# Fitting a minibinder to an ascorbate-specific EIIA protein

This site on the EIIA component of a gammaproteobacterial ascorbate-specific phosphotransferase system mixes aromatic and aliphatic side chains with charges of both signs. A binder must cover the greasy parts without stranding polar groups away from water.

Target: MTIKELLIEADAIQVGVVESDWQRVIKLAARPLEAKGFISTEYSQAVIDNTLNHGAYYVFDEGIAIPHARPECGVRRNCFSLVVLEKPIPFADSEKADIVIMFGARDSNAHIEEGIRSIVALLDNNDTMAKLRMARSREEVVALL

Starting 66-residue binder: MSDEERLRRLYAEGQALFNEVKARPGNGAEKYMLLSLAVRVEERAKAGKDPARLRARLERSIRAAQ

Folding the sequences together gives this model.
Amino acid sequence: MTIKELLIEADAIQVGVVESDWQRVIKLAARPLEAKGFISTEYSQAVIDNTLNHGAYYVFDEGIAIPHARPECGVRRNCFSLVVLEKPIPFADSEKADIVIMFGARDSNAHIEEGIRSIVALLDNNDTMAKLRMARSREEVVALL
Amino acid sequence: MSDEERLRRLYAEGQALFNEVKARPGNGAEKYMLLSLAVRVEERAKAGKDPARLRARLERSIRAAQ
């Protein structure tokens, strides 16, 4: 399944989000995935702990954050959640990001190929980043992807 | 040295770092973090963007994880 299909399945597209606390953003991104049972209730805290322990290595210069933790930290289904923030925020002490794509992968191969690589490939695709920042509805995001 | 040759060399170096990280034993949190950085280095070079700062971060993280 594509990242678009998985976002729709999880009902996990949130635009126009106003939040300045990166830990609350991670909890917010996790909420629809928890509601579907795709991740355990402990996964979002595992992502936060991973960030505190290793820094926000998943924050890119282009204003993208890809928060994640290991499959063993509570992933039940391969899943994605997208949050578009009104204003960029730092994750811990990182550069700022306003496009947040959390993912959970069930194993190490899915982590690499269906998680990290698929997100990076999507975000390298023609002006997608600019259009995501301008999107004002779930339907606009779905049309972009 | 041309920009095209430089980018090809940077991409090949990124792939080598990815393969080095992938070959490490185990599936702990540090390995997943390193793999994520290595993919980013590789993809940035592939997109024609200079990966030097990100590569330096990855190399430091590799040494810290040993």

All structures and outcomes here are computed, with no assay behind them. Mutations always refer to the binder, whose second helix supplies most of the starting contacts.

## Trial 1

What is the net effect of L35V, R40W, E43P and R44V, when the original residues meet target I112, V59/F60, R117/V120 and E62, respectively?

A predicted loss in binding, with no reliable placement on the target. Removing salt bridges and putting proline inside a helix could both contribute.

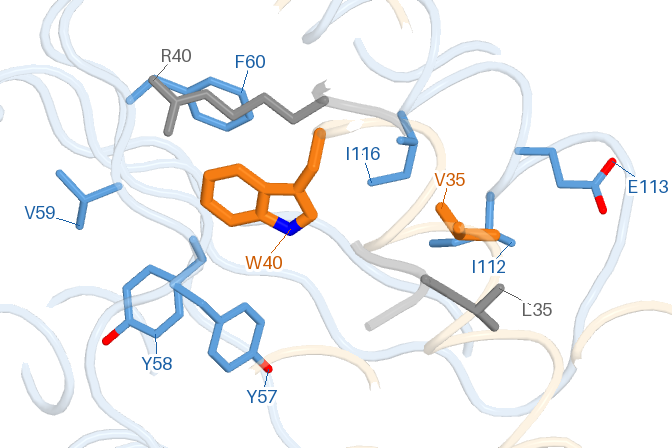
R40W and L35V near target F60 and I112, with old side chains gray, new ones orange and target residues blue. Throughout, dashed lines are the polar contacts of just the one model drawn; only those that persist from model to model count as bonds in the text.

## Trial 2

Would V39T hurt, given that the valine rests against target I116 and R117?

Yes, it is predicted to hurt, and the binding position becomes uncertain. A hydroxyl may be costly here with these neighbors.

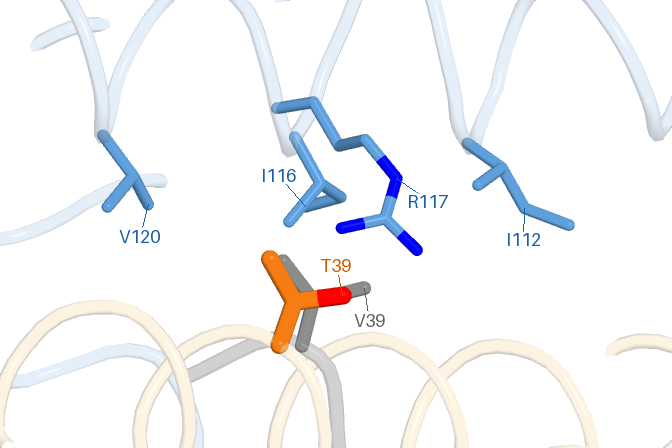
V39T, overlaid on the earlier pose, near target I116 and R117.

## Trial 3

Does A29S gain or lose affinity, when the alanine only grazes target N50, H54 and R70?

It gains predicted affinity and is kept. Serine hydrogen-bonds to target H54 and may also suit the beginning of helix 2.

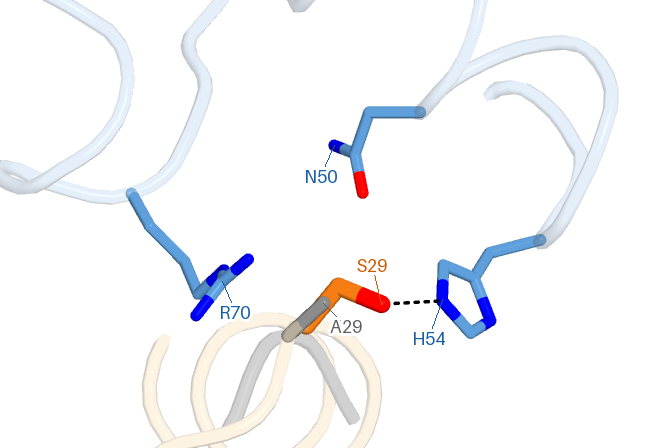
A29S near target N50, H54 and R70.

## Trial 4

What follows from S29G, which removes the hydroxyl bonded to target H54?

A large predicted loss, with no dependable pose. Besides lacking that bond, glycine may leave the helix start too flexible.

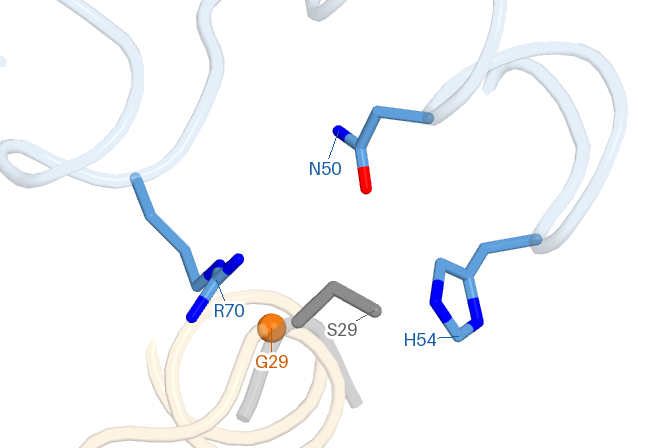
S29G near target N50, H54 and R70.

## Trial 5

Would V39T with R40M hurt? V39 touches target I112, I116 and R117, while R40 touches F60 and bonds to the Y57 backbone.

No, the pair is predicted to help, and both are kept. T39 stays against target I116 and R117, M40 lies on Y58 and F60, and binder R44 adds a salt bridge to target D124. Since V39T alone scored worse, methionine's fit to the aromatic patch probably drives the gain, though R40M is never tested alone.

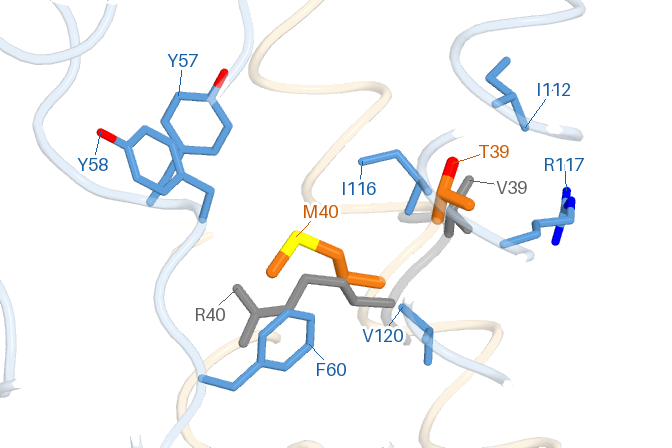
R40M and V39T near target Y58, F60, I116 and R117.

## Trial 6

How does affinity fare with L37I, R53Y, L54M and R57G? L37 and L54 touch target Y57 and F60, respectively, while R53 pairs with D61 and R57 with D93.

Predicted affinity falls sharply. I37 and M54 keep their partners, but Y53 moves to target S94 and G57 merely brushes H54. The lost salt bridges from helix 3 are plausible causes.

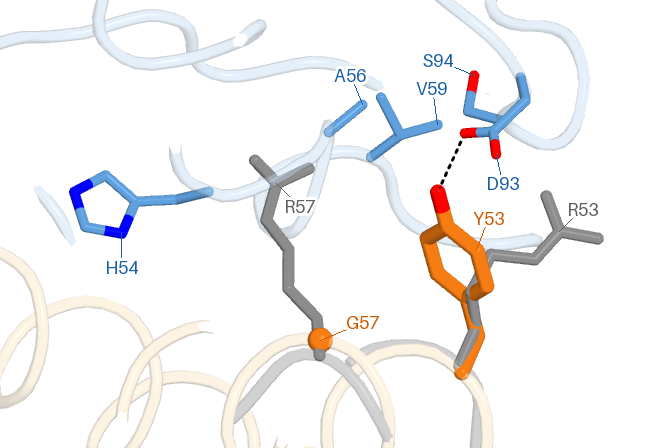
R53Y and R57G, with the old binder overlaid on the new pose, near target H54, D93 and S94.

## Trial 7

What comes of Y32N, E43Y, R44Y and R57Y? Y32 lies against target R70, P71, S108 and H111, while the others form salt bridges to R117, E62/D124 and D93, respectively.

A large predicted loss. N32 hydrogen-bonds to target H111 and Y43 to D124, while Y44 and Y57 rest on target F60 and Y57. These contacts apparently cannot replace the charge pairs.

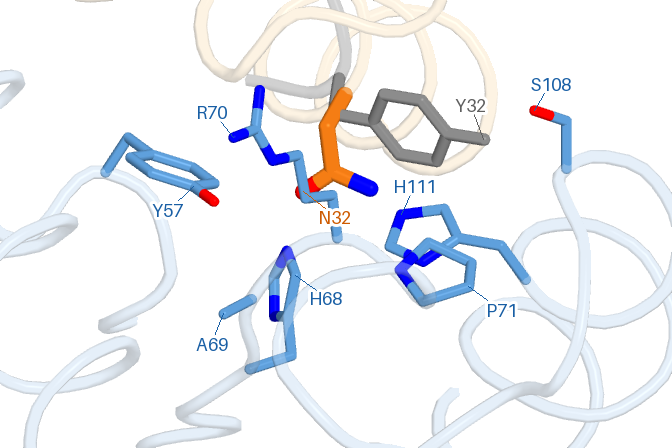
Y32N near target R70, P71 and H111.

## Trial 8

Would G28Y and M33V hurt, where G28 skims target R70 and M33 covers H54 and Y57?

Yes, badly, by prediction. Y28 reaches target S108 and H111 and V33 keeps the methionine's partners, but binder S29 loses its hydrogen bond and Y32 loses some packing. Bulk in the loop or branching in the helix may shift this end of the binder.

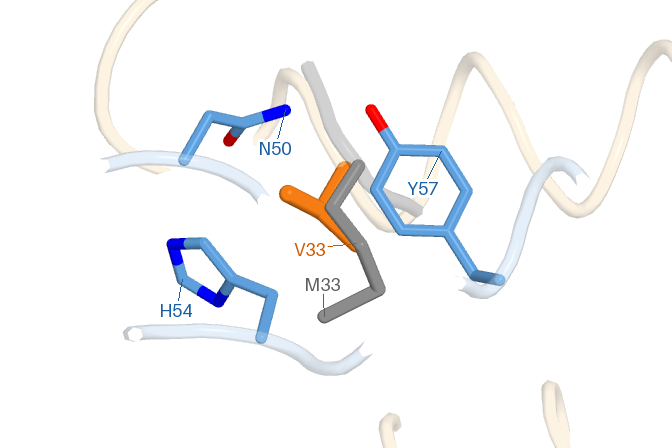
M33V near target N50, H54 and Y57.

## Trial 9

Is affinity gained or lost with F18D, T39W, E43F and R44D? The original residues contact target I112, I116/R117, R117/V120 and F60/V120/E62/D124, respectively.

Much is predicted to be lost, and no convincing pose emerges. Tryptophan may crowd the target helix, and aspartate at 44 would face acidic partners.

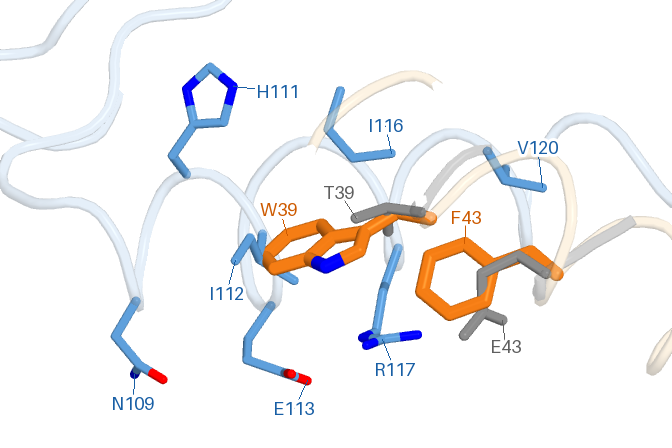
E43F and T39W, overlaid on the earlier pose, near target I116, R117 and V120.

## Trial 10

What do G28A, S29A, L37A and R53I do together? G28 grazes target R70, S29 bonds to H54, L37 touches Y57 and R53 pairs with D61.

They bring a large predicted loss and an unresolved pose. Hydrogen bonding, packing and charge pairing are stripped together, so no one mutation can be blamed.

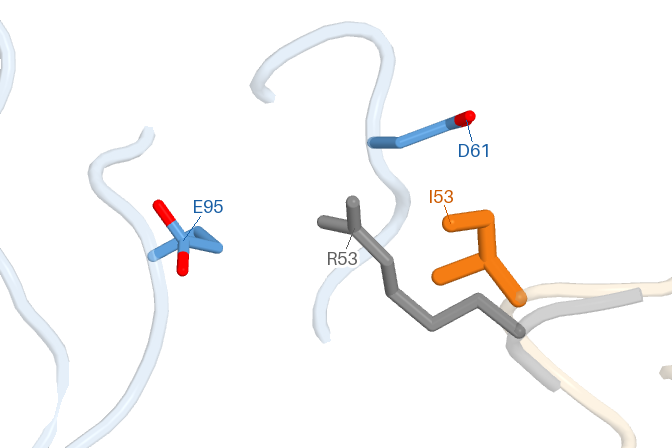
R53I near target D61 and E95.

## Trial 11

Would Y32E hurt, replacing the ring beside target R70, P71, S108 and H111?

Yes, it is predicted to hurt. Glutamate touches target R70 and H111 and bonds to the R70 backbone, but binder S36 loses its hydrogen bond to target H68. A ring probably fills this spot better than a carboxylate.

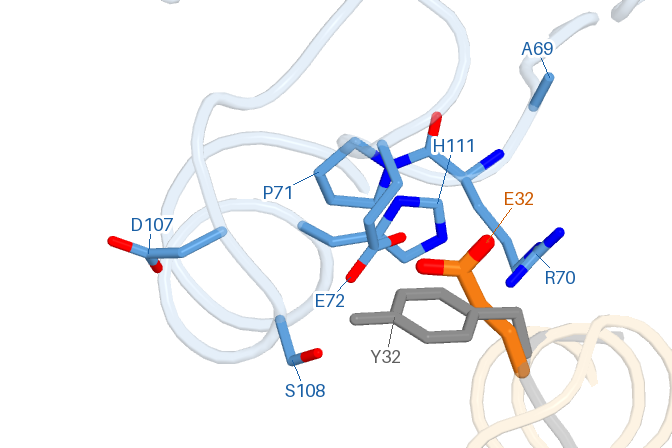
Y32E near target R70, P71 and H111.

## Trial 12

Does E42R raise or lower affinity, given the glutamate's salt bridge with target R117?

It raises predicted affinity and is kept. Arginine pairs with target E113 instead, despite the like charge of R117 nearby. The new pairing may be better placed, though binder F18 and Y32 also shift contacts.

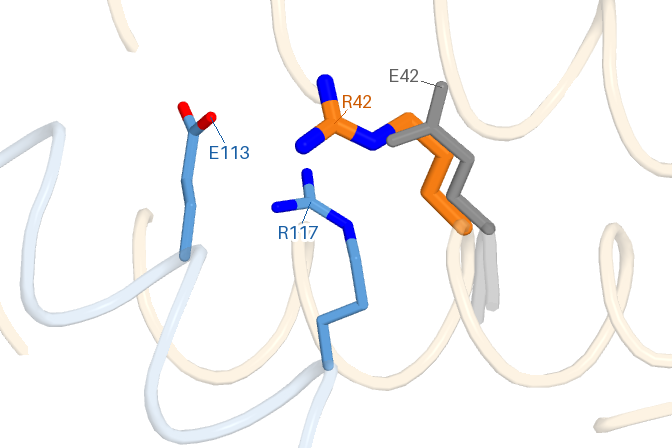
E42R near target E113 and R117.

## Trial 13

What is the net effect of L7N, G14A, Y32H and K49V? L7 and G14 have no lasting target contacts, Y32 touches target H68 through P71 and I112, and K49 grazes D124.

A predicted gain, so all four are kept. H32 sits against target A69, R70 and I112, while the others make little or no contact. Alanine might steady helix 1, but the contacts do not explain the gain.

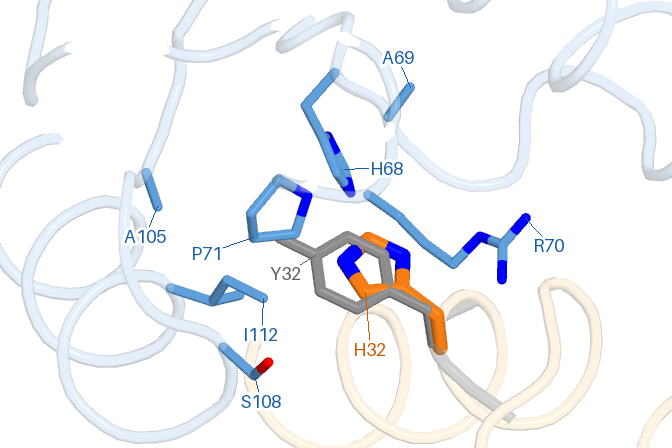
Y32H near target A69, R70 and I112.

## Trial 14

Would R44K hurt, when the arginine lies along target F60, V120 and L123 and pairs with E62 and D124?

No, the prediction is about level, and R44 stays. Lysine retains target F60, V120 and E62, suggesting that a long, positive side chain is enough.

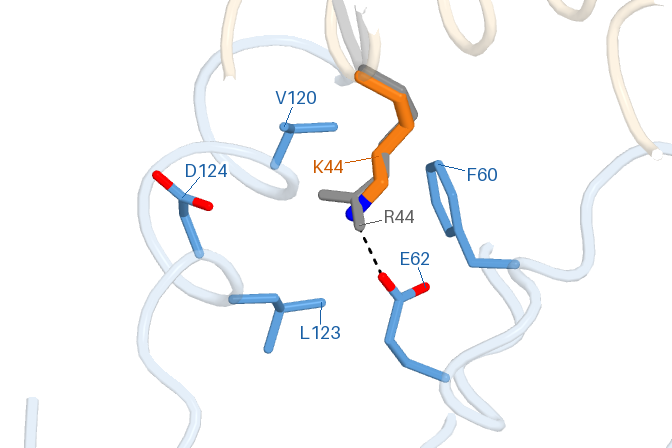
R44K near target F60, E62 and D124.

## Trial 15

Does S29P gain or lose affinity, where serine bonds to target H54 and touches R70?

Neither, by prediction, and S29 stays. Proline keeps only the R70 contact, so the hydrogen bond is dispensable here. Serine and proline both suit helix starts, which may explain why they do well where glycine does not.

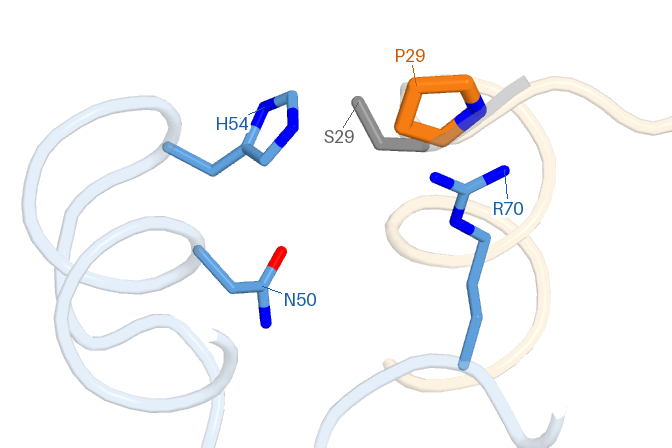
S29P near target H54 and R70.

## Trial 16

What results from L37I and R44W? L37 touches target Y57, while R44 covers F60, V120 and L123 and pairs with E62 and D124.

A large predicted loss. I37 still meets target Y57, and W44 adds I64 to its packing but forms no salt bridges. Lost charge is a likely cause, although isoleucine may contribute.

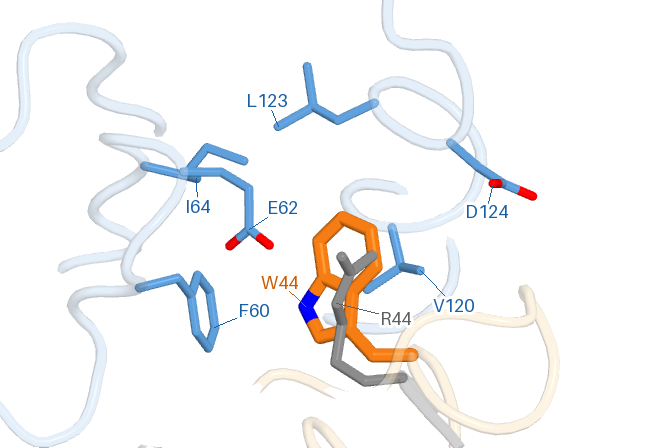
R44W near target F60, E62, I64 and D124.

## Trial 17

Would F18M and E43A hurt, with F18 against target E113, and E43 touching V120 and paired with R117?

No real effect is predicted, and neither is kept. M18 has no stable contact and A43 touches only target V120, suggesting that the lost interactions contribute little.

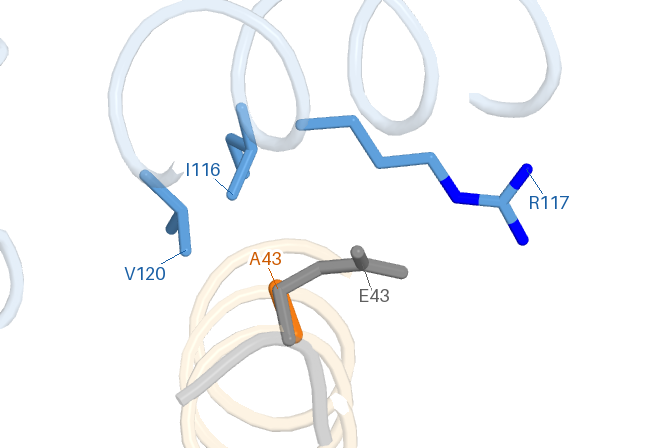
E43A near target I116, R117 and V120.

## What this target wants

The best design comes from trial 13 and is predicted to bind far better than the start, with a confidently modelled interface. It carries L7N, G14A, A29S, Y32H, V39T, R40M, E42R and K49V.

Final binder: MSDEERNRRLYAEAQALFNEVKARPGNGSEKHMLLSLATMVRERAKAGVDPARLRARLERSIRAAQ

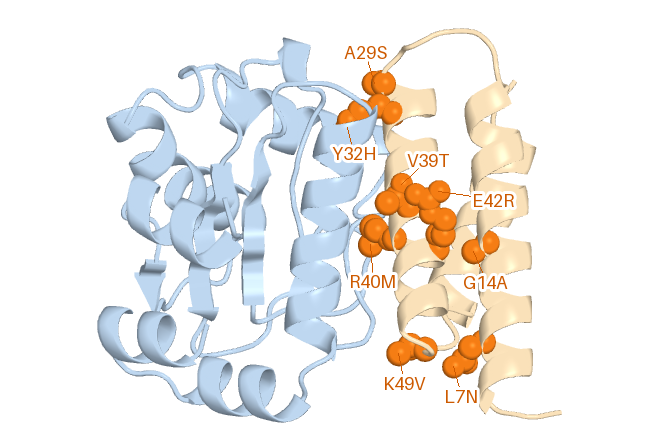
The final complex, with the target pale blue, the binder pale orange and changed side chains as orange spheres.

The predictions favor a nonpolar center on binder helix 2, with M33 and L37 against target Y57, and M40 against Y58, F60, I66 and I116. Nearby they favor serine or proline at 29, a ring at 32 and a modest side chain at 39. Binder S36, never varied, hydrogen-bonds to target H68.

Around this center, the favored designs offer positive side chains to target acids: R42 to E113, arginine or lysine at 44 to E62, R53 to D61 and R57 to D93. The salt bridge from binder E43 appears optional.

The predictions argue against glycine at 29, glutamate at 32, and threonine at 39 while arginine remains at 40. Removing the positive charge at 44, 53 or 57 also looks risky, though that evidence comes only from combined mutations.